# An antibody Fv against CsgE

The binder covered a mostly helical surface of CsgE, a component of the bacterial curli assembly machinery. Hydrophobic side chains lay at its centre, with charged residues and loops around them. The structures and outcomes described here are all computed predictions rather than laboratory results.

Target sequence: MLKKLILLVLLFTPVSQADEIELGGMVLDRTISRFGKDFFFYYTSYWRDIPSTNGITVVIHEQVYPQAGTYLWVEMEQTKIFQTYFGRRQNDVKKMAEKAILISINEVARVKADSVFDTPQDNNF

Starting heavy and light chains: VH: QVQLVESGGGSVQPGRSLRLSCEASGFEFRFAIMHWVRQPPGKGLEWVSSILPLSLSTAYADSVKGRFTISRDNARNSLYLQMNSLRLEDTAFYYCAKFGYFRDSGTFVIYYWGQGTLVTVSS VL: QSVLTQPPSASGTPGQRVTISCSGSSSNIGGNNVYWYQQLPGTAPKLLIYRTNKRPSGVPDRFSGSRSGTSASLAISGLRSEDEADYYCAASEGDDDYIYVFGTGTKVTVL

Predicted structure:
Amino acid sequence: MLKKLILLVLLFTPVSQADEIELGGMVLDRTISRFGKDFFFYYTSYWRDIPSTNGITVVIHEQVYPQAGTYLWVEMEQTKIFQTYFGRRQNDVKKMAEKAILISINEVARVKADSVFDTPQDNNF
Amino acid sequence: QVQLVESGGGSVQPGRSLRLSCEASGFEFRFAIMHWVRQPPGKGLEWVSSILPLSLSTAYADSVKGRFTISRDNARNSLYLQMNSLRLEDTAFYYCAKFGYFRDSGTFVIYYWGQGTLVTVSS
Amino acid sequence: QSVLTQPPSASGTPGQRVTISCSGSSSNIGGNNVYWYQQLPGTAPKLLIYRTNKRPSGVPDRFSGSRSGTSASLAISGLRSEDEADYYCAASEGDDDYIYVFGTGTKVTVL
Repeated sequence: MLKKLILLVLLFTPVSQADEIELGGMVLDRTISRFGKDFFFYYTSYWRDIPSTNGITVVIHEQVYPQAGTYLWVEMEQTKIFQTYFGRRQNDVKKMAEKAILISINEVARVKADSVFDTPQDNNF
Repeated sequence: QVQLVESGGGSVQPGRSLRLSCEASGFEFRFAIMHWVRQPPGKGLEWVSSILPLSLSTAYADSVKGRFTISRDNARNSLYLQMNSLRLEDTAFYYCAKFGYFRDSGTFVIYYWGQGTLVTVSS
Repeated sequence: QSVLTQPPSASGTPGQRVTISCSGSSSNIGGNNVYWYQQLPGTAPKLLIYRTNKRPSGVPDRFSGSRSGTSASLAISGLRSEDEADYYCAASEGDDDYIYVFGTGTKVTVL
């Protein structure tokens, strides 16, 4: 029964879940607001181009503060790698997702290499 | 190890064009954040342009907007600077540069530099 | 066009402490990371300080950085003859980490 459900999902996967499970790491959406959903959309559109992400889980979190804005952070393998605040003034959500993905490229390399240094790490896949 | 090698510098008259190249090795070029930084002889550093990976953004100093175009060829590991409508004040050594990523703080910073190539604009 | 202002020169004798100021604005030093570069004659710049006060591996601890408001400072303690070089501050401009502004440069002379 589970094998048949997985096969059915794979056969009909224009949706991202099955592709993420089979082809690379997972990106989980814990966002709430329109800004958070837009951030998730841009981030995942770039994530697919990062190689060697299998076994890596990313979670995009959001805490909304009414009248103050939203706090958004990206967690990779239980480490917060990016955070930002979307205030009352309009922010470029696409630019914030770009910053997050640039960090993510280098953090994927770190997770794979298990390095700990104050020497710059290059994105070697 | 990261290596950046600039070429294409030379002497040209004002109003003419020149194209600089930077050959890169020792890293995954298609995911790198790349820059051009110039330095007039005997003078200070001036940021010129940056290009992000993944067809993201480009940026230019106000002094070169509309005249200079940064581009990359990921298949050839090459960075380019097309310089049009050159002026006397564009005379400088032009450095190809790359961001390094410092994991301890999530910081990108220009860390790797080429040797520079000289562009001279003179009548 | 933004520019970070540095004194054109500074000097000291071996063993002394030299400080170099870097003045900017709220859109660069006031809100963003500050970097310092050393340029020896005839060479490309070398990163000394990132994120205001951090040293890359291989940079001696006699180099230190700080920030106050829209200004930053590089200090060289225990001055040595090999420290004779040009020094540049830099910062991101505005909201984008890839838009840079450099300082005017300071020539350090060891007397």

Numbering is sequential along each chain. Each mutant was compared with the parent sequence, meaning the best design up to that point.

## The hydrophobic patch and surrounding loops

Consider heavy F31D + light D95N. Predicted affinity was about level with the parent sequence, which was retained. Heavy F31 had rested against target P51, I105 and F125, whereas aspartate kept only I105, and light N95 lost a backbone hydrogen bond to target K99. In the shifted pose, heavy P53 reached target I105 and heavy L54 reached D49, perhaps offsetting those losses.

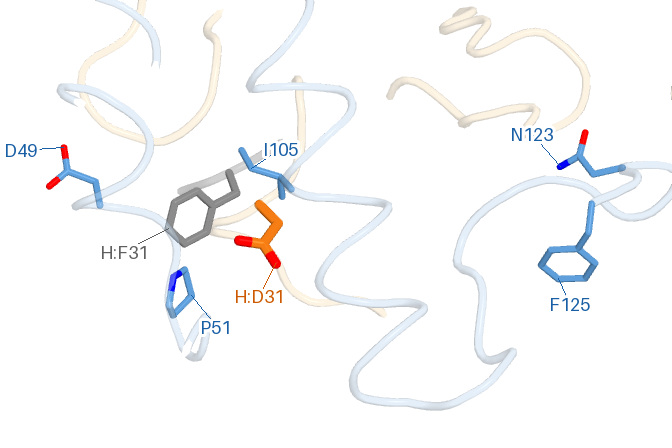
Heavy F31D near target P51, I105 and F125, with the old side chain gray, the new one orange and target residues blue. In every panel, a dashed line is a polar contact in that particular model; only those that persist from model to model count as bonds in the text.

The heavy L54K + F102L mutant was predicted to bind far worse and was dropped. Heavy L54 had grazed target Y46, D49 and I105, while heavy F102 had lain along target D118, T119 and P120. The mutant could not be placed reliably on the target, so there were no new contacts to explain the loss.

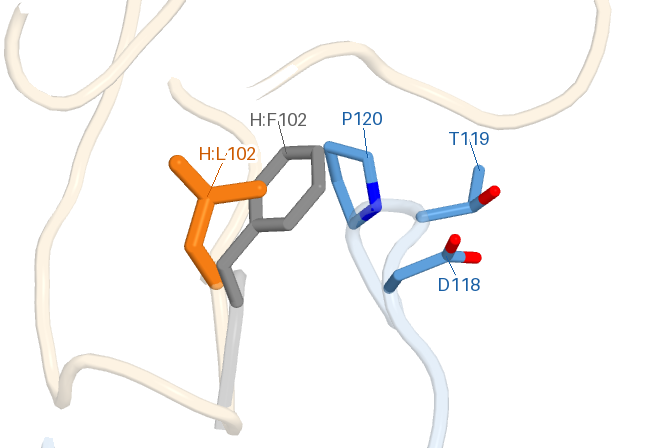
Heavy F102L with target D118, T119 and P120.

With heavy F31L + G106Q, predicted affinity rose, and both edits entered the parent sequence. Leucine kept the hydrophobic contacts with target P51 and I105 and exchanged F125 for F117. Glutamine reached target I81 and hydrogen-bonded to its backbone, where glycine had made no lasting contact. The pose also moved, bringing heavy R30 to target P51, heavy L54 to D49, and heavy R103 into a salt bridge with E107. Either edit could have driven the gain.

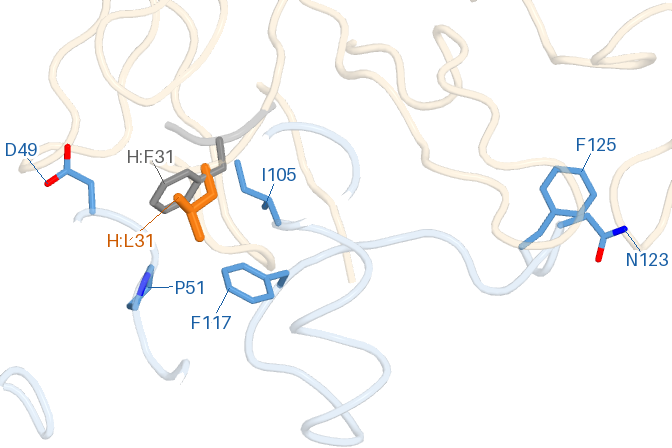
Heavy F31L among target P51, I105, F117 and F125.

## CDR-H3 beside the target helix

Against this parent sequence, heavy Y101H + Y111G was predicted to be a much poorer binder and was discarded. Heavy Y101 had leaned on target N106 and hydrogen-bonded to E107, but the shorter histidine only bonded to N106. Glycine gave up the contact heavy Y111 had made with target F125. As the pose shifted, heavy F102 left target N123 and heavy R103 left E107 and R110, suggesting that one or both tyrosines helped position the loop.

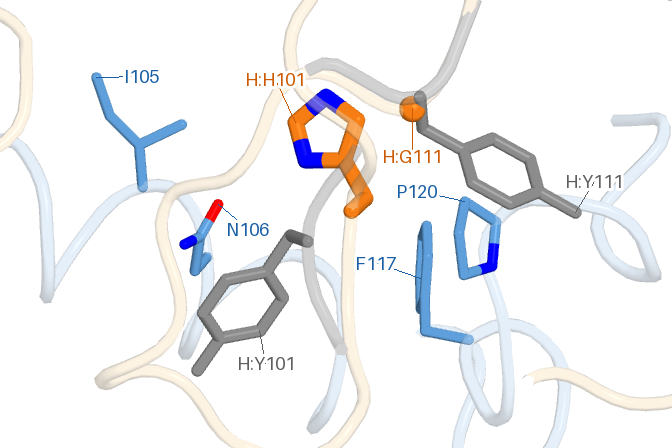
Heavy Y101H + Y111G near target I105, N106, F117 and P120, with the old binder laid onto the new pose.

Heavy Q106V + light Y50S lowered predicted affinity and was set aside. Valine touched target I103, but its side chain could not replace glutamine's hydrogen bond to the I81 backbone. Light Y50 had only brushed target N123, and serine made no stable contact. The binder moved, losing the heavy F102 contact with target N123 and the heavy R103 salt bridge. The missing hydrogen bond was a plausible cause, though it was not isolated.

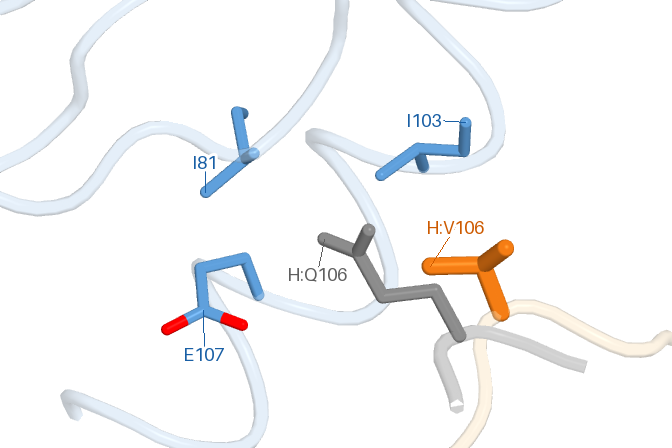
Heavy Q106V with target I81, I103 and E107.

## Both ends of the helical face

The heavy F27N + L54I mutant showed no clear predicted gain or loss, and the parent sequence stayed. Asparagine lost the contact heavy F27 had made with target D118. Isoleucine, similar to leucine in size and character, preserved contacts with target D49 and I105 and added Y46. Heavy S55 took over target Y46 and E98 from heavy L56, so that patch remained covered.

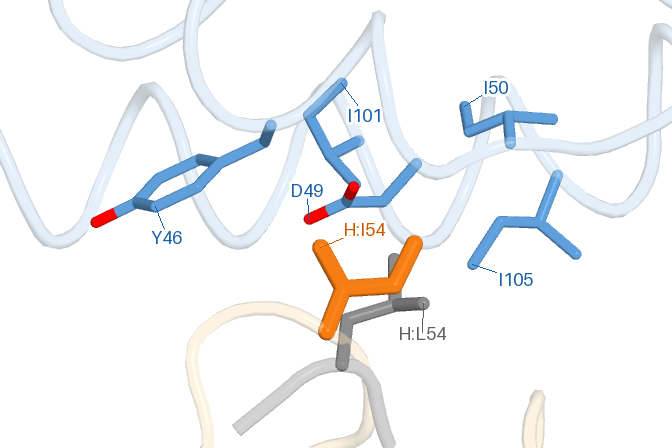
Heavy L54I beside target Y46, D49 and I105.

After heavy R103L + light S57D, predicted affinity was essentially unchanged, and neither edit was kept. Heavy R103 had formed a salt bridge with target E107 but also sat close to the positive R110. Leucine still lay against R110 without either charge interaction, so the lost attraction and the relieved repulsion may have cancelled. Light D57 lost serine's faint contacts with target N124 and F125.

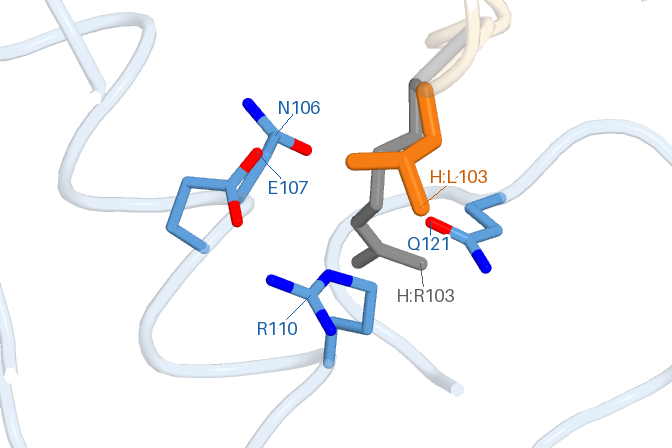
Heavy R103L with target E107 and R110.

Heavy F102H + F108V was predicted to bind much more weakly than the parent sequence and was rejected. Heavy F108 had covered target L102 and I103, whereas the smaller valine merely skimmed N106. At heavy 102, the contact moved from target N123 to F125. The shifted pose also brought heavy V109 and light L47 to target F125 but drew heavy L54 off I105. Contacts with the target's tail apparently could not replace hydrophobic packing on the helix.

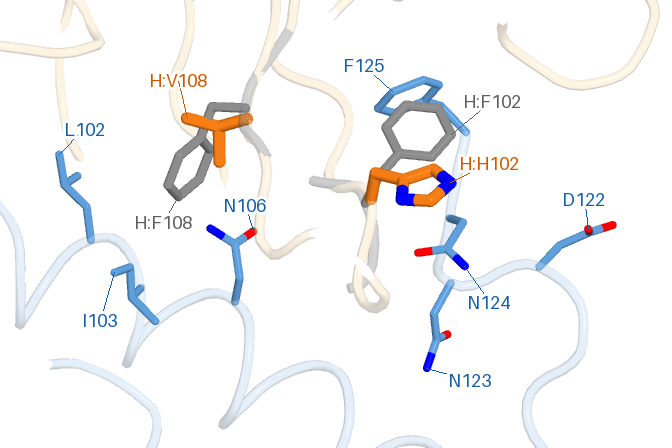
Heavy F102H + F108V with target L102, I103, N106, N123 and F125.

## CDR-H1, CDR-H2 and their neighbours

Consider heavy E28L + S57N. Predicted affinity hardly moved, so the parent sequence stood. Heavy E28 had touched target F117, and heavy S57 had just reached target E98. Neither replacement held a contact, which suggested that these peripheral interactions contributed little.

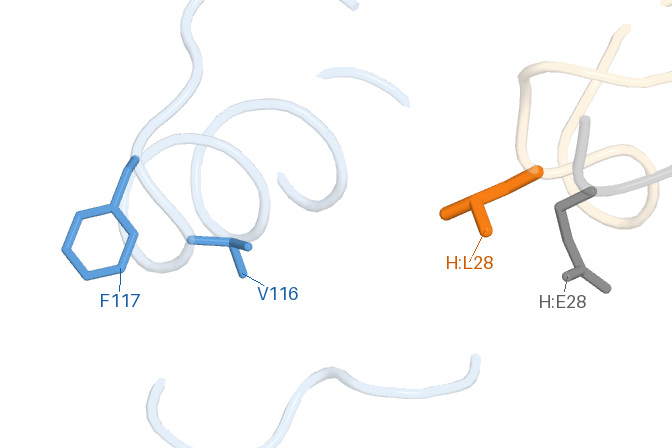
Heavy E28L near target V116 and F117.

The heavy L54P + light R55E mutant was predicted to bind far worse and was not kept. Proline lost leucine's contacts with target D49 and I105, the pose shifted, and heavy F102 left target N123. Light 55 had no persistent contact with either charge. A second proline directly after heavy P53 may have distorted the loop, although an indirect effect of the charge reversal remained possible.

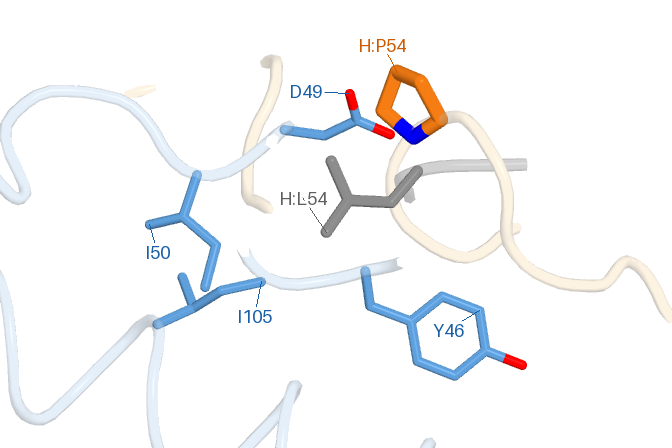
Heavy L54P with target Y46, D49 and I105.

As a result of heavy P53L + light Y50L, predicted affinity fell sharply, and the mutant was dropped. Heavy P53 had sat against target L102, while light Y50 had lightly touched N123. No dependable binding arrangement emerged. Proline may have shaped CDR-H2 to fit the helix, but the contacts could not show which edit was responsible.

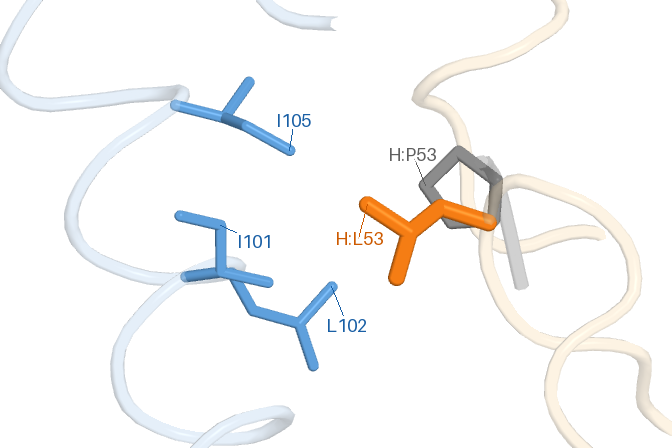
Heavy P53L near target I101, L102 and I105.

Against the parent sequence, heavy S55R + G100Q was predicted to be a better binder, and both edits were carried forward. Heavy 55 had no stable target contact before or after. Heavy G100 had grazed target P120, and glutamine instead grazed N124 and F125. The pose shifted and heavy F102 left target N123. These contacts did not explain the improvement.

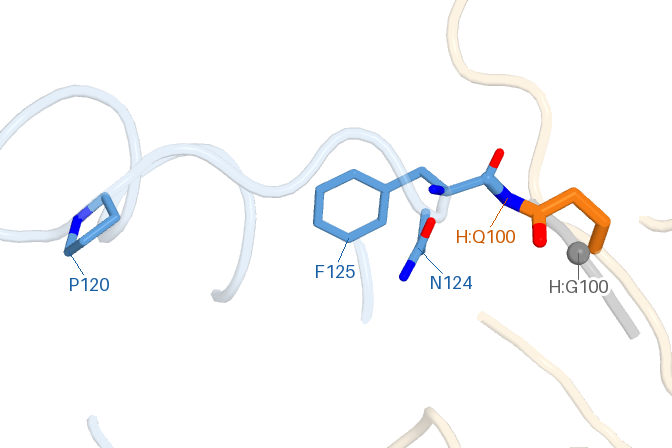
Heavy G100Q with target P120, N124 and F125.

## The side chains around target L102

Heavy L56D + F108Y greatly lowered predicted affinity and was discarded. Heavy L56 had spanned target Y46, E98 and L102. Aspartate held none of them, plausibly because it suited neither the hydrophobic surface nor the negative E98. Heavy Y108 kept target L102 and hydrogen-bonded to its backbone and to N106, but lost I103. Heavy R55 also reached target Y46 and bonded to the S45 backbone, yet the added hydrogen bonds apparently did not compensate.

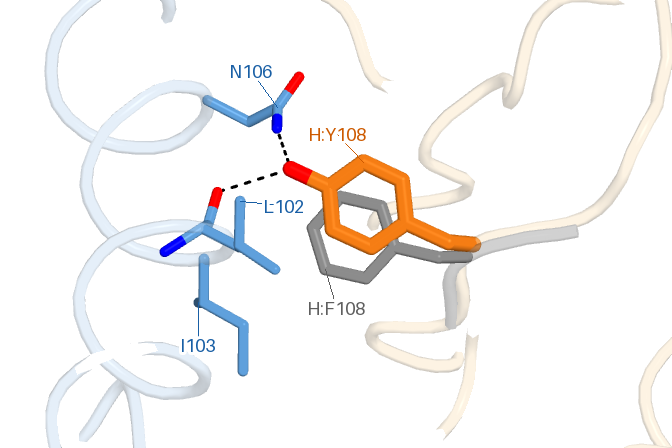
Heavy F108Y with target L102, I103 and N106.

The heavy L56G + F108L mutant was predicted to bind worse and was also dropped. Glycine lost the contacts heavy L56 had made, and heavy L108 retained target L102 but not I103. Heavy L52 gained target E98, and heavy R55 again reached S45 and Y46. The milder penalty than in the previous mutant could reflect the absence of an unfavourable charge, though both positions differed.

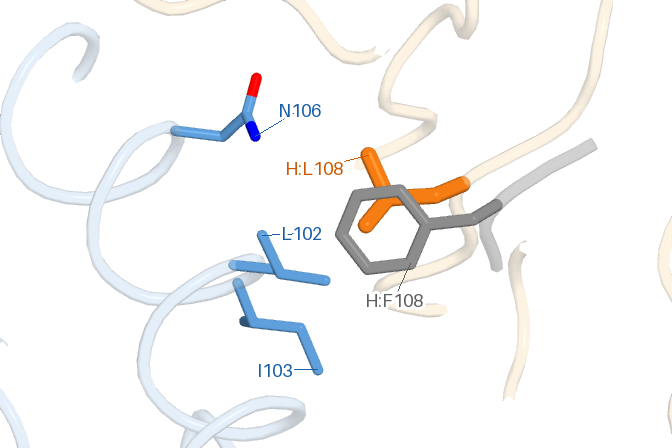
Heavy F108L with target L102, I103 and N106.

## Within CDR-H3

With heavy F99V + S105T, predicted affinity increased, and both edits were kept. Neither original residue had made a lasting target contact. Valine only brushed target F125, and threonine still made none. The two beta-branched side chains may have influenced the loop's shape, but direct contacts offered little explanation.

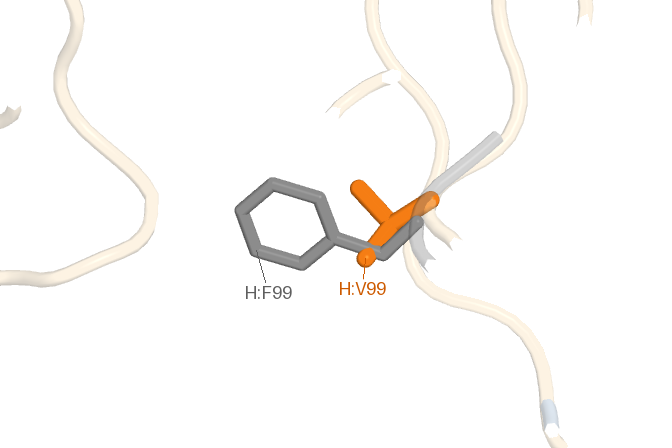
Heavy F99V, with no target residue close enough to be drawn.

## The resulting design

The best design carried heavy F31L + S55R + F99V + G100Q + S105T + G106Q, with the light chain unchanged. It was predicted to bind far better than the start, with a confidently modelled interface.

Final heavy and light chains: VH: QVQLVESGGGSVQPGRSLRLSCEASGFEFRLAIMHWVRQPPGKGLEWVSSILPLRLSTAYADSVKGRFTISRDNARNSLYLQMNSLRLEDTAFYYCAKVQYFRDTQTFVIYYWGQGTLVTVSS VL: QSVLTQPPSASGTPGQRVTISCSGSSSNIGGNNVYWYQQLPGTAPKLLIYRTNKRPSGVPDRFSGSRSGTSASLAISGLRSEDEADYYCAASEGDDDYIYVFGTGTKVTVL

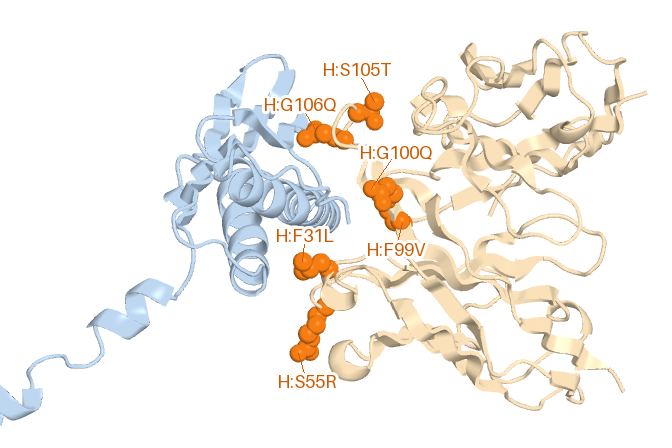
The final complex, with the target pale blue, the binder pale orange and side chains that differ from the start as orange spheres.

## What CsgE wants from a binder

The predictions favoured hydrophobic coverage of target L102, I103 and I105. Heavy I33, L52, P53, L56 and F108 surrounded L102, and among the residues tried at heavy 108, only phenylalanine also reached I103. Leucine suited heavy 31 beside target P51 and I105, and leucine or isoleucine suited heavy 54.

Around this core, the favoured designs had heavy Y101 hydrogen-bonded to target E107, heavy Q106 bonded to the I81 backbone, and light D96 paired with K95, although that last pair was never tested. Heavy 27, 28, 57 and 103 appeared more tolerant.

The predictions argued against shrinking heavy Y101, Y111 or F108, replacing heavy P53, putting lysine or proline at heavy 54, and putting aspartate or glycine at heavy 56. Because all edits came in pairs, these preferences remain inferences about the individual positions.